# Fitting a nanobody to a bacterial amidase

How can a binder suit a surface where greasy and aromatic side chains lie beside histidines, acids and lysine-bearing loops? Covering the nonpolar groups sheds water favorably, but covering a charge is costly unless it finds a partner. That is the problem posed to a nanobody by this site on the N-acetylmuramoyl-L-alanine amidase of *Ornithobacterium rhinotracheale*. All structures and outcomes here are computed, and none has been measured.

Target sequence: MKKVLNVLGIALLLLGMSFSQYDKKIVVIDAGHGGNDHGVVVDSNAEKAISLAIAKKVQNLFKDSEVEIVLLRDEDKFVPLTDRVAKIQKLNPDYVISLHMDSAKDTNRNGSTIYTSKKGKKHEASQALAQKFKNTDYFKDAQLGNANFILLRQVDCPSVIVELGFLTNEADRANLSSENGQAAIAEAIASVIKS

Starting nanobody: QVQLVESGGGLVQTGGSLRLSCAASGRTFSIKAMGWFRQAPGKEREFVSSIKLIIGATFYANSVKGRFTISRDNAKNTVYLQMNSLKAEDTAVYYCAASRGTEGPLWKASDVDYWGQGTQVTVSS

Predicted structure:
């Protein structure tokens, strides 16, 4: 009786430990555009390059952690929107953060916007994720919006698009194109992922 | 370089509905946002609604929220404005607008690169 109970108790602990090992958090970072799709370009600053640089900085901040950061692209290549959705669905991540940048003819327009979709399968969780961004010093003034982007509508997990700023705005462009600015954005995104 | 052609205007009674269409042609690959402005007699052209074409984000003037819906058909390079619960104050010439330099909302006429010819909407009591 005592030996059987001790073996059963140890087996339950081992099952608990094994189950805990399978609960690793997976976050997808979607660097927008890529390849022959440059996105917004101002001078030598391309949306495709800045979004990828920030995505890689976020991934590097978690390289030795219990959080796995998966990039939909890790190089300058074109990935169709349908392929981005398919990869997300296969991975079944905890959530997706898609990185983009804005432009305007009025070069005084500036600042970030975080989009969710009212038609998304995890709309309430996506709104909670967007609010986590607003809880950071970096994104506290970001606008919240609704968008019907295929990635936001068709994935089964919470998802947001982050418009990081306007490349057409001098201050936003200086921040988005600088090493220190990109590092600050990556740290803000990392604090969302840790929260 | 880009031509915008509106259709769907007309005469309608208060409370009625109309659907406006705007087909874009020419060098449309560079267009980032499209939208609608309107101009009542003796008034300045004012923002009604816009859509960011890549992500499908939509924006509305406060006077039309809940009554008007903007949508798009990217296969046809066409945007639509569904106008429900029309009021006399909606009477105006409606202009399609497009921008290659602005991805965000087309809040002001200064954001617009291309205008359509306009289509009359008249709401009678």
């Amino acid at each position: 009786m005592k030996k059987v109970l001790n073996v059963l108790g140890i087996a339950l602990l081992l099952l608990g430990m094994s189950f805990s090992q399978y609960d690793k958090k997976i976050v997808v970072i979607d660097a927008g555009h890529g390849g022959n799709d440059h996105g917004v370009v101002v001078d030598s600053n391309a949306e495709k390059a800045i979004s990828l640089a920030i995505a890689k900085k976020v991934q590097n901040l978690f390289k030795d952690s219990e959080v796995e950061i998966v990039l939909l692209r890790d190089e300058d290549k074109f990935v169709p929107l349908t392929d981005r959705v398919a990869k997300i669905q296969k991975l079944n991540p905890d959530y997706v953060i898609s990185l983009h940048m804005d432009s305007a003819k009025d070069t005084n327009r500036n600042g970030s916007t975080i989009y969710t979709s009212k038609k998304g399968k995890k709309h309430e969780a996506s709104q909670a994720l967007a609010q986590k961004f607003k809880n950071t010093d970096y994104f506290k003034d970001a606008q919240l919006g609704n968008a019907n982007f295929i990635l936001l509508r068709q994935v089964d997990c919470p998802s947001v698009i982050v418009e990081l700023g306007f490349l057409t705005n001098e201050a936003d462009r200086a921040n988005l194109s600088s090493e220190n600015g990109q590092a600050a954005i990556a740290e803000a995104i990392a604090s969302v992922i840790k929260s | 370089q880009v031509q915008l052609v509106e259709s769907g205007g007309g005469l309608v009674q208060t409370g009625g509905s109309l659907r406006l269409s705007c087909a874009a042609s020419g060098r449309t690959f560079s267009i980032k946002a499209m939208g609608w402005f309107r101009q009542a007699p003796g008034k300045e052209r004012e923002f009604v609604s816009s859509i960011k074409l890549i992500i499908g984000a939509t924006f509305y003037a406060n006077s039309v929220k809940g009554r008007f819906t903007i949508s798009r058909d990217n296969a046809k390079n066409t945007v639509y404005l569904q106008m429900n619960s029309l009021k006399a104050e909606d009477t105006a010439v409606y202009y399609c607008a497009a921008s290659r330099g602005t991805e965000g909302p087309l809040w002001k006429a200064s954001d617009v690169d291309y205008w359509g010819q306009g289509t009359q909407v008249t709401v009678s009591s």

Residues are numbered sequentially along each chain, without antibody conventions. The nanobody meets the target through its CDR2 and CDR3 loops, and each step mutates the best design so far.

## P105R

The backbone of P105, in CDR3, hydrogen-bonds to target R109. What happens with arginine there?

The variant scores far below the starting design and is dropped. It cannot be placed reliably on the target, so no contacts explain the loss.

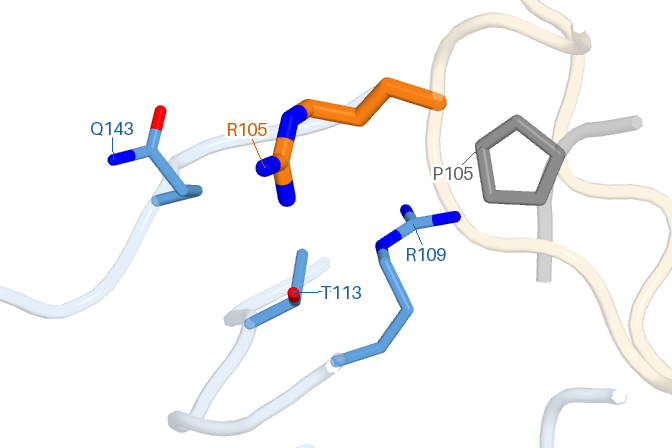
P105R near target R109, T113 and Q143, with the old side chain gray, the new one orange and target residues blue. Dashes in these pictures mark polar contacts in a single prediction; the description keeps to bonds found in a majority of the models.

## D111E

CDR3's D111 forms a salt bridge with target R109. Does a longer acid make a difference?

The mutation is predicted to be tolerated, without gain, and is not kept. E111 retains the bridge and reaches target K105, but also approaches the acidic D106. These effects may cancel.

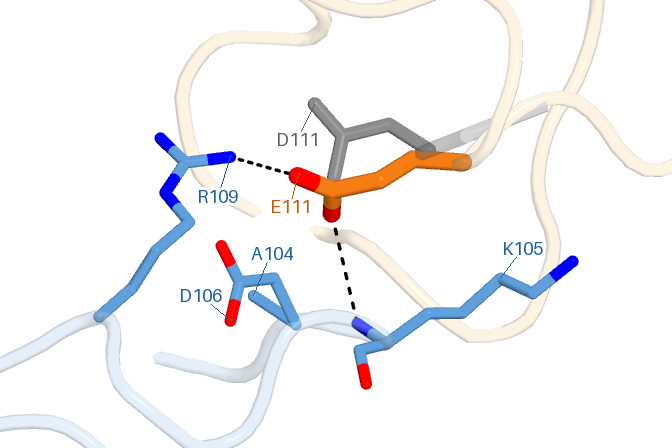
D111E beside target K105, D106 and R109.

## I54Y, G56E and P105R

In CDR2, I54 only grazes target H33 and F149, while G56 shares a backbone hydrogen bond with target N148. What if they become tyrosine and glutamate, and arginine again replaces P105 beside target R109?

The modelled interface improves greatly, making this the best design so far. Y54 nestles against target H33, L81, H100 and F149. E56 keeps the backbone bond and leans on N148, while R105 bonds to target R109 and the L144 backbone. Binder T58 also gains a backbone bond to target N146. Fuller packing by tyrosine is a plausible cause, but this step isolates no single mutation.

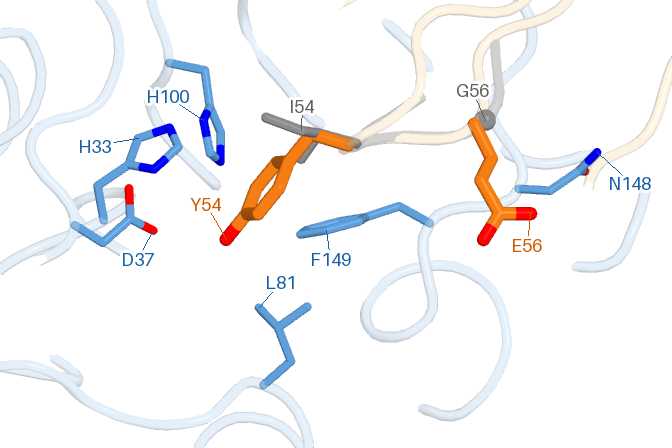
I54Y and G56E among target H33, L81, H100, N148 and F149.

## D111E in the triple mutant

Binder D111 now lies near target D106 as well as bridging to R109. How does glutamate fare in this setting?

It scores about level, so D111 stays. E111 has the same attractive and repulsive neighbors, suggesting that the acid's length matters little.

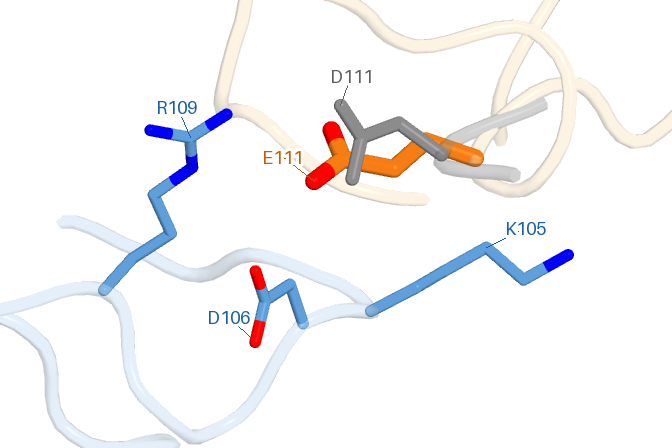
D111E with target K105, D106 and R109.

## E103P

E103 in CDR3 pairs backbones with target S103, touches A104 and F166, and forms a salt bridge with R109, though it sits near the acidic D102. What does proline do here?

Predicted affinity hardly moves, and E103 is retained. P103 rests against target R109 and bonds to it through the backbone. Relief from charge repulsion may offset the lost contacts.

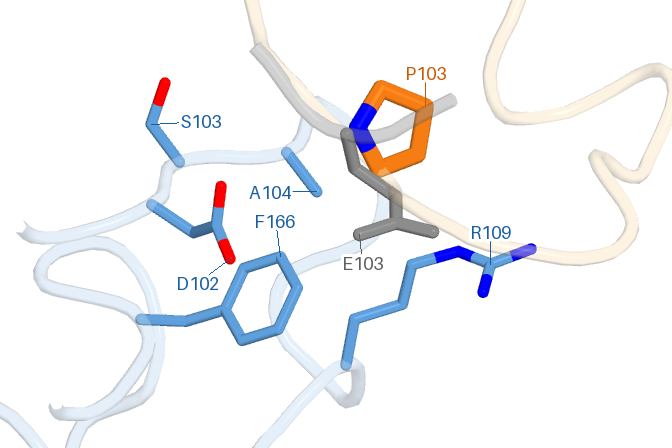
E103P near target D102, S103, R109 and F166.

## I55S

CDR2's I55 lies against target Y115, A147, F149 and I161, with backbone bonds to N148 and F149. What follows from substituting a small, polar serine?

This is expected to reduce affinity sharply and is discarded. No dependable bound structure emerges, perhaps because serine cannot cover that nonpolar patch.

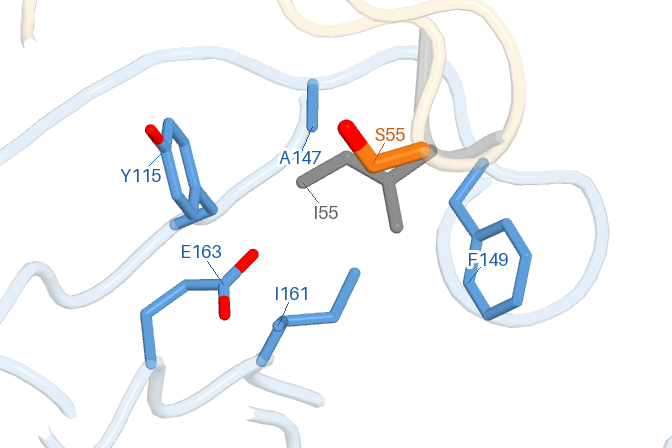
I55S laid onto the earlier design's pose, near target Y115, F149 and I161.

## Y54H

Binder Y54 contacts target H33, L81, H100 and F149. How does another ring, histidine, compare?

It scores far below tyrosine, which stays. H54 only brushes H33, H100 and F149 and loses L81, so this smaller, more polar ring seems to fill the pocket poorly.

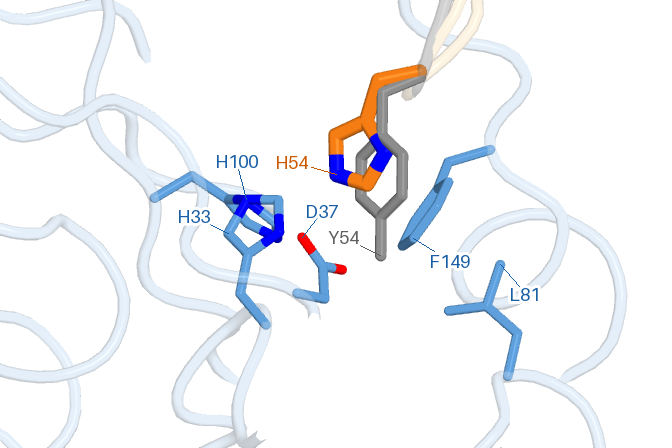
Y54H among target H33, L81, H100 and F149.

## I55K

Lysine has a long hydrocarbon stem and a charged tip. What if it replaces binder I55 against target Y115, A147, F149 and I161?

The change is predicted to be severely damaging, and I55 remains. The variant's position on the target is uncertain, but burying a charge among nonpolar groups is a likely cost.

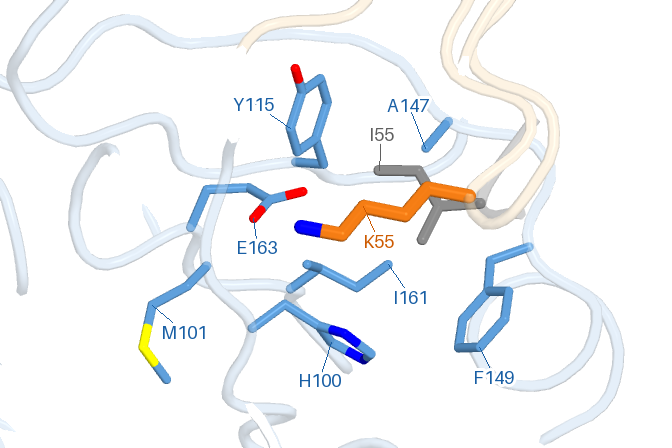
I55K overlaid on the earlier design's pose, with target Y115, F149, I161 and E163.

## Y54R

The target's acidic E163 lies near the pocket where binder Y54 meets H33, L81, H100 and F149. How does arginine fare there?

The modelled interface deteriorates greatly, and the mutation is dropped. R54 gains a salt bridge to E163 and a hydrogen bond to H100, but leaves H33, L81 and F149. The polar bonds apparently cannot repay the lost packing.

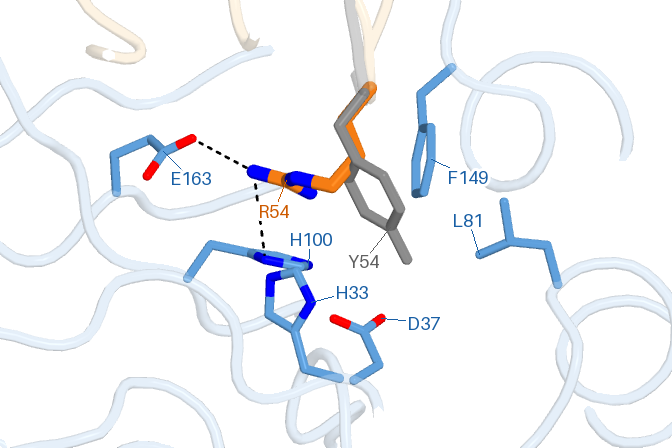
Y54R with target H33, L81, H100, F149 and E163.

## T102H

T102 in CDR3 hydrogen-bonds to target D102 and S103. What does a bulkier histidine change?

The two designs score about alike, and threonine is kept. H102 still bonds to S103 and now touches target V40, but the D102 bond disappears, as does that between binder L106 and target R109. It looks like an even trade.

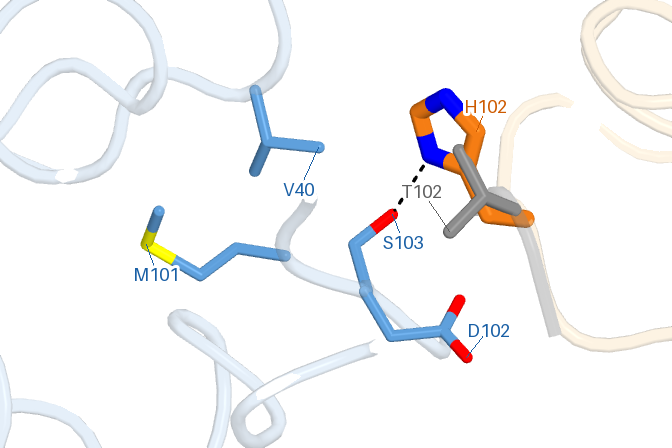
T102H beside target V40, D102 and S103.

## Y54A

What if alanine trims away the ring that binder Y54 sets against target H33, L81, H100 and F149?

The variant scores below the best design so far and is set aside. A54 keeps only a faint contact with F149. The loss is milder than with histidine or arginine, possibly because alanine puts no polar group in the pocket.

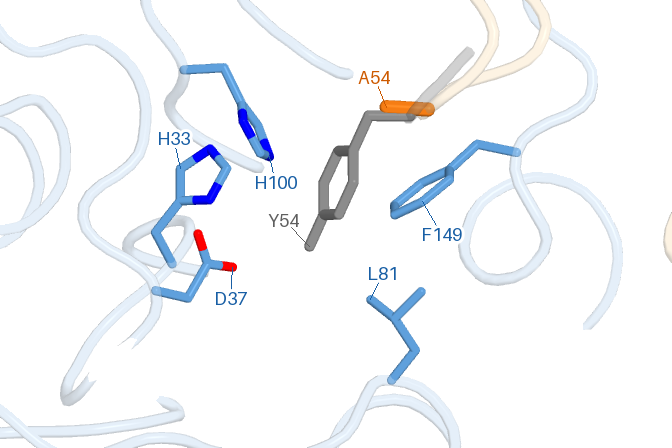
Y54A among target H33, L81, H100 and F149.

## G101N

G101 in CDR3 makes only glancing contact with target S103 and A104. What comes of giving it an asparagine side chain?

This is predicted to be advantageous and is carried forward. N101 lies against both residues and hydrogen-bonds to S103, probably securing a stretch of target loop that glycine scarcely reaches.

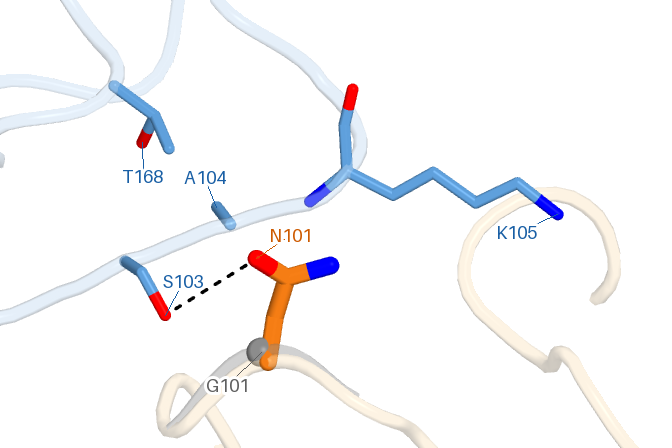
G101N beside target S103, A104 and K105.

## Y54F, I55N and T102S

Binder Y54 sits by target H33 and L81, I55 by Y115 and I161, and T102 by D102 and S103. What if they become phenylalanine, asparagine and serine together?

The combination is expected to reduce affinity greatly, and none of it is kept. No trustworthy complex results. Given the other polar replacements at position 55, I55N is the main suspect, though the effects cannot be separated.

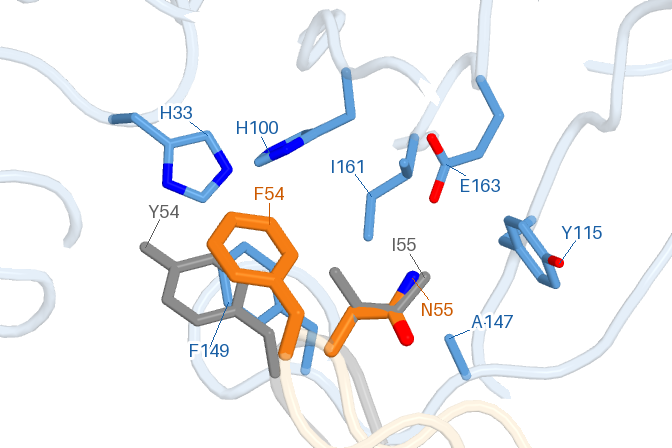
I55N and Y54F laid onto the earlier design's pose, near target H33, Y115, F149 and I161.

## V112P

The backbone of CDR3's V112 hydrogen-bonds to target K105. How does a rigid proline affect this stretch?

The modelled interface improves, and P112 joins the best design so far. The K105 bond persists, binder E103 bonds to the K105 backbone, and binder K108 bridges to target D106, although I55 loses its contact with target A147 and its bond to N148. Proline may act indirectly, by shaping the loop.

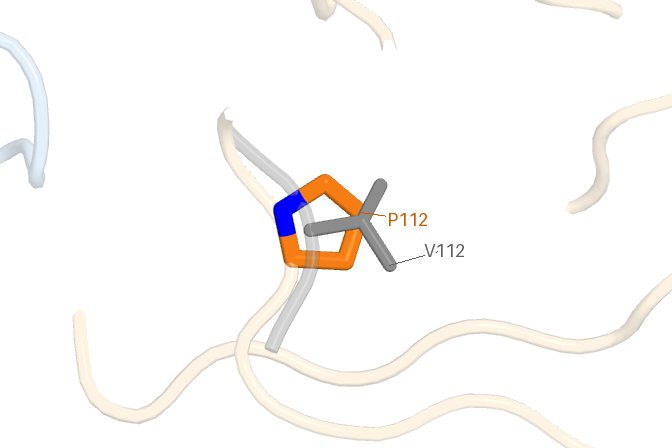
V112P, with no target residue close enough to be drawn.

## Y54S

Serine has a hydroxyl, as tyrosine does, but no ring. What happens when it replaces binder Y54 against target H33, L81, H100 and F149?

It scores far below the best design so far and is rejected. S54 scarcely reaches F149, and the contacts of binder E103 shift too. Lost packing is again the likely cause.

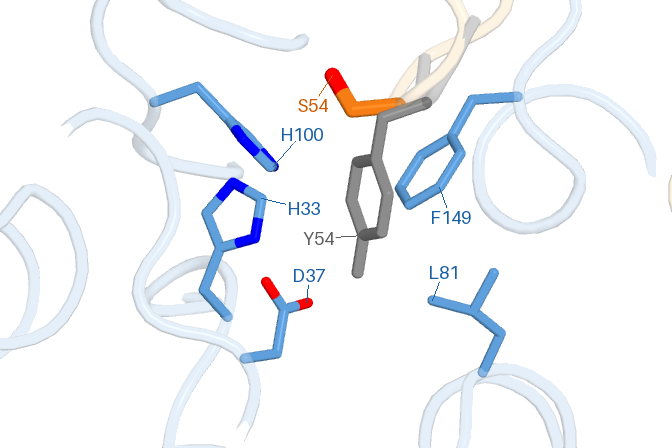
Y54S near target H33, L81, H100 and F149.

## K108Q

K108 in CDR3 forms a salt bridge with target D106. What does neutral glutamine do in its place?

The swap is predicted to be tolerated but brings no benefit, so K108 stays. Q108 loses the bridge and just skims target R109, suggesting that this charge pair contributes little.

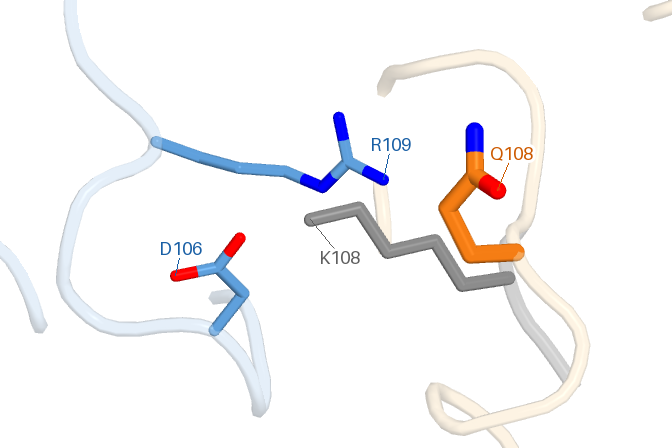
K108Q beside target D106 and R109.

## What this target wants from a binder

The best design overall carries I54Y, G56E, G101N, P105R and V112P. It scores far above the start, and its interface is predicted with confidence.

Final nanobody: QVQLVESGGGLVQTGGSLRLSCAASGRTFSIKAMGWFRQAPGKEREFVSSIKLYIEATFYANSVKGRFTISRDNAKNTVYLQMNSLKAEDTAVYYCAASRNTEGRLWKASDPDYWGQGTQVTVSS

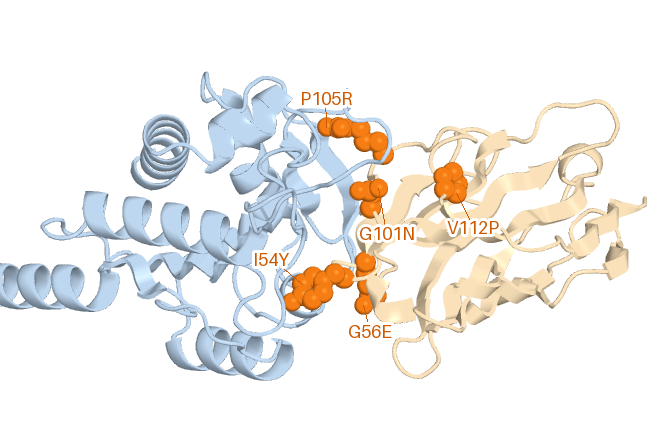
The final complex, with the target pale blue, the binder pale orange and side chains that differ from the start as orange spheres.

The predictions favor close packing by CDR2: tyrosine at 54 against target H33, L81, H100 and F149, and a nonpolar isoleucine at 55 against Y115, F149 and I161. Around them, binder K52 pairs with target D102 and E163, and A57 and F59 cover Y115, though these positions are untested.

In CDR3, they favor hydrogen bonds along the target loop from D102 to R109, with asparagine at binder position 101 and proline at 112. Positions 102, 103, 108 and 111 accept the alternatives tried. E56 and R105 are supported only together with Y54, and P105R alone is predicted to be very damaging.

Above all, the predictions argue against polar or charged side chains at 55, and against small residues, histidine or arginine at 54, even when a salt bridge is gained in exchange.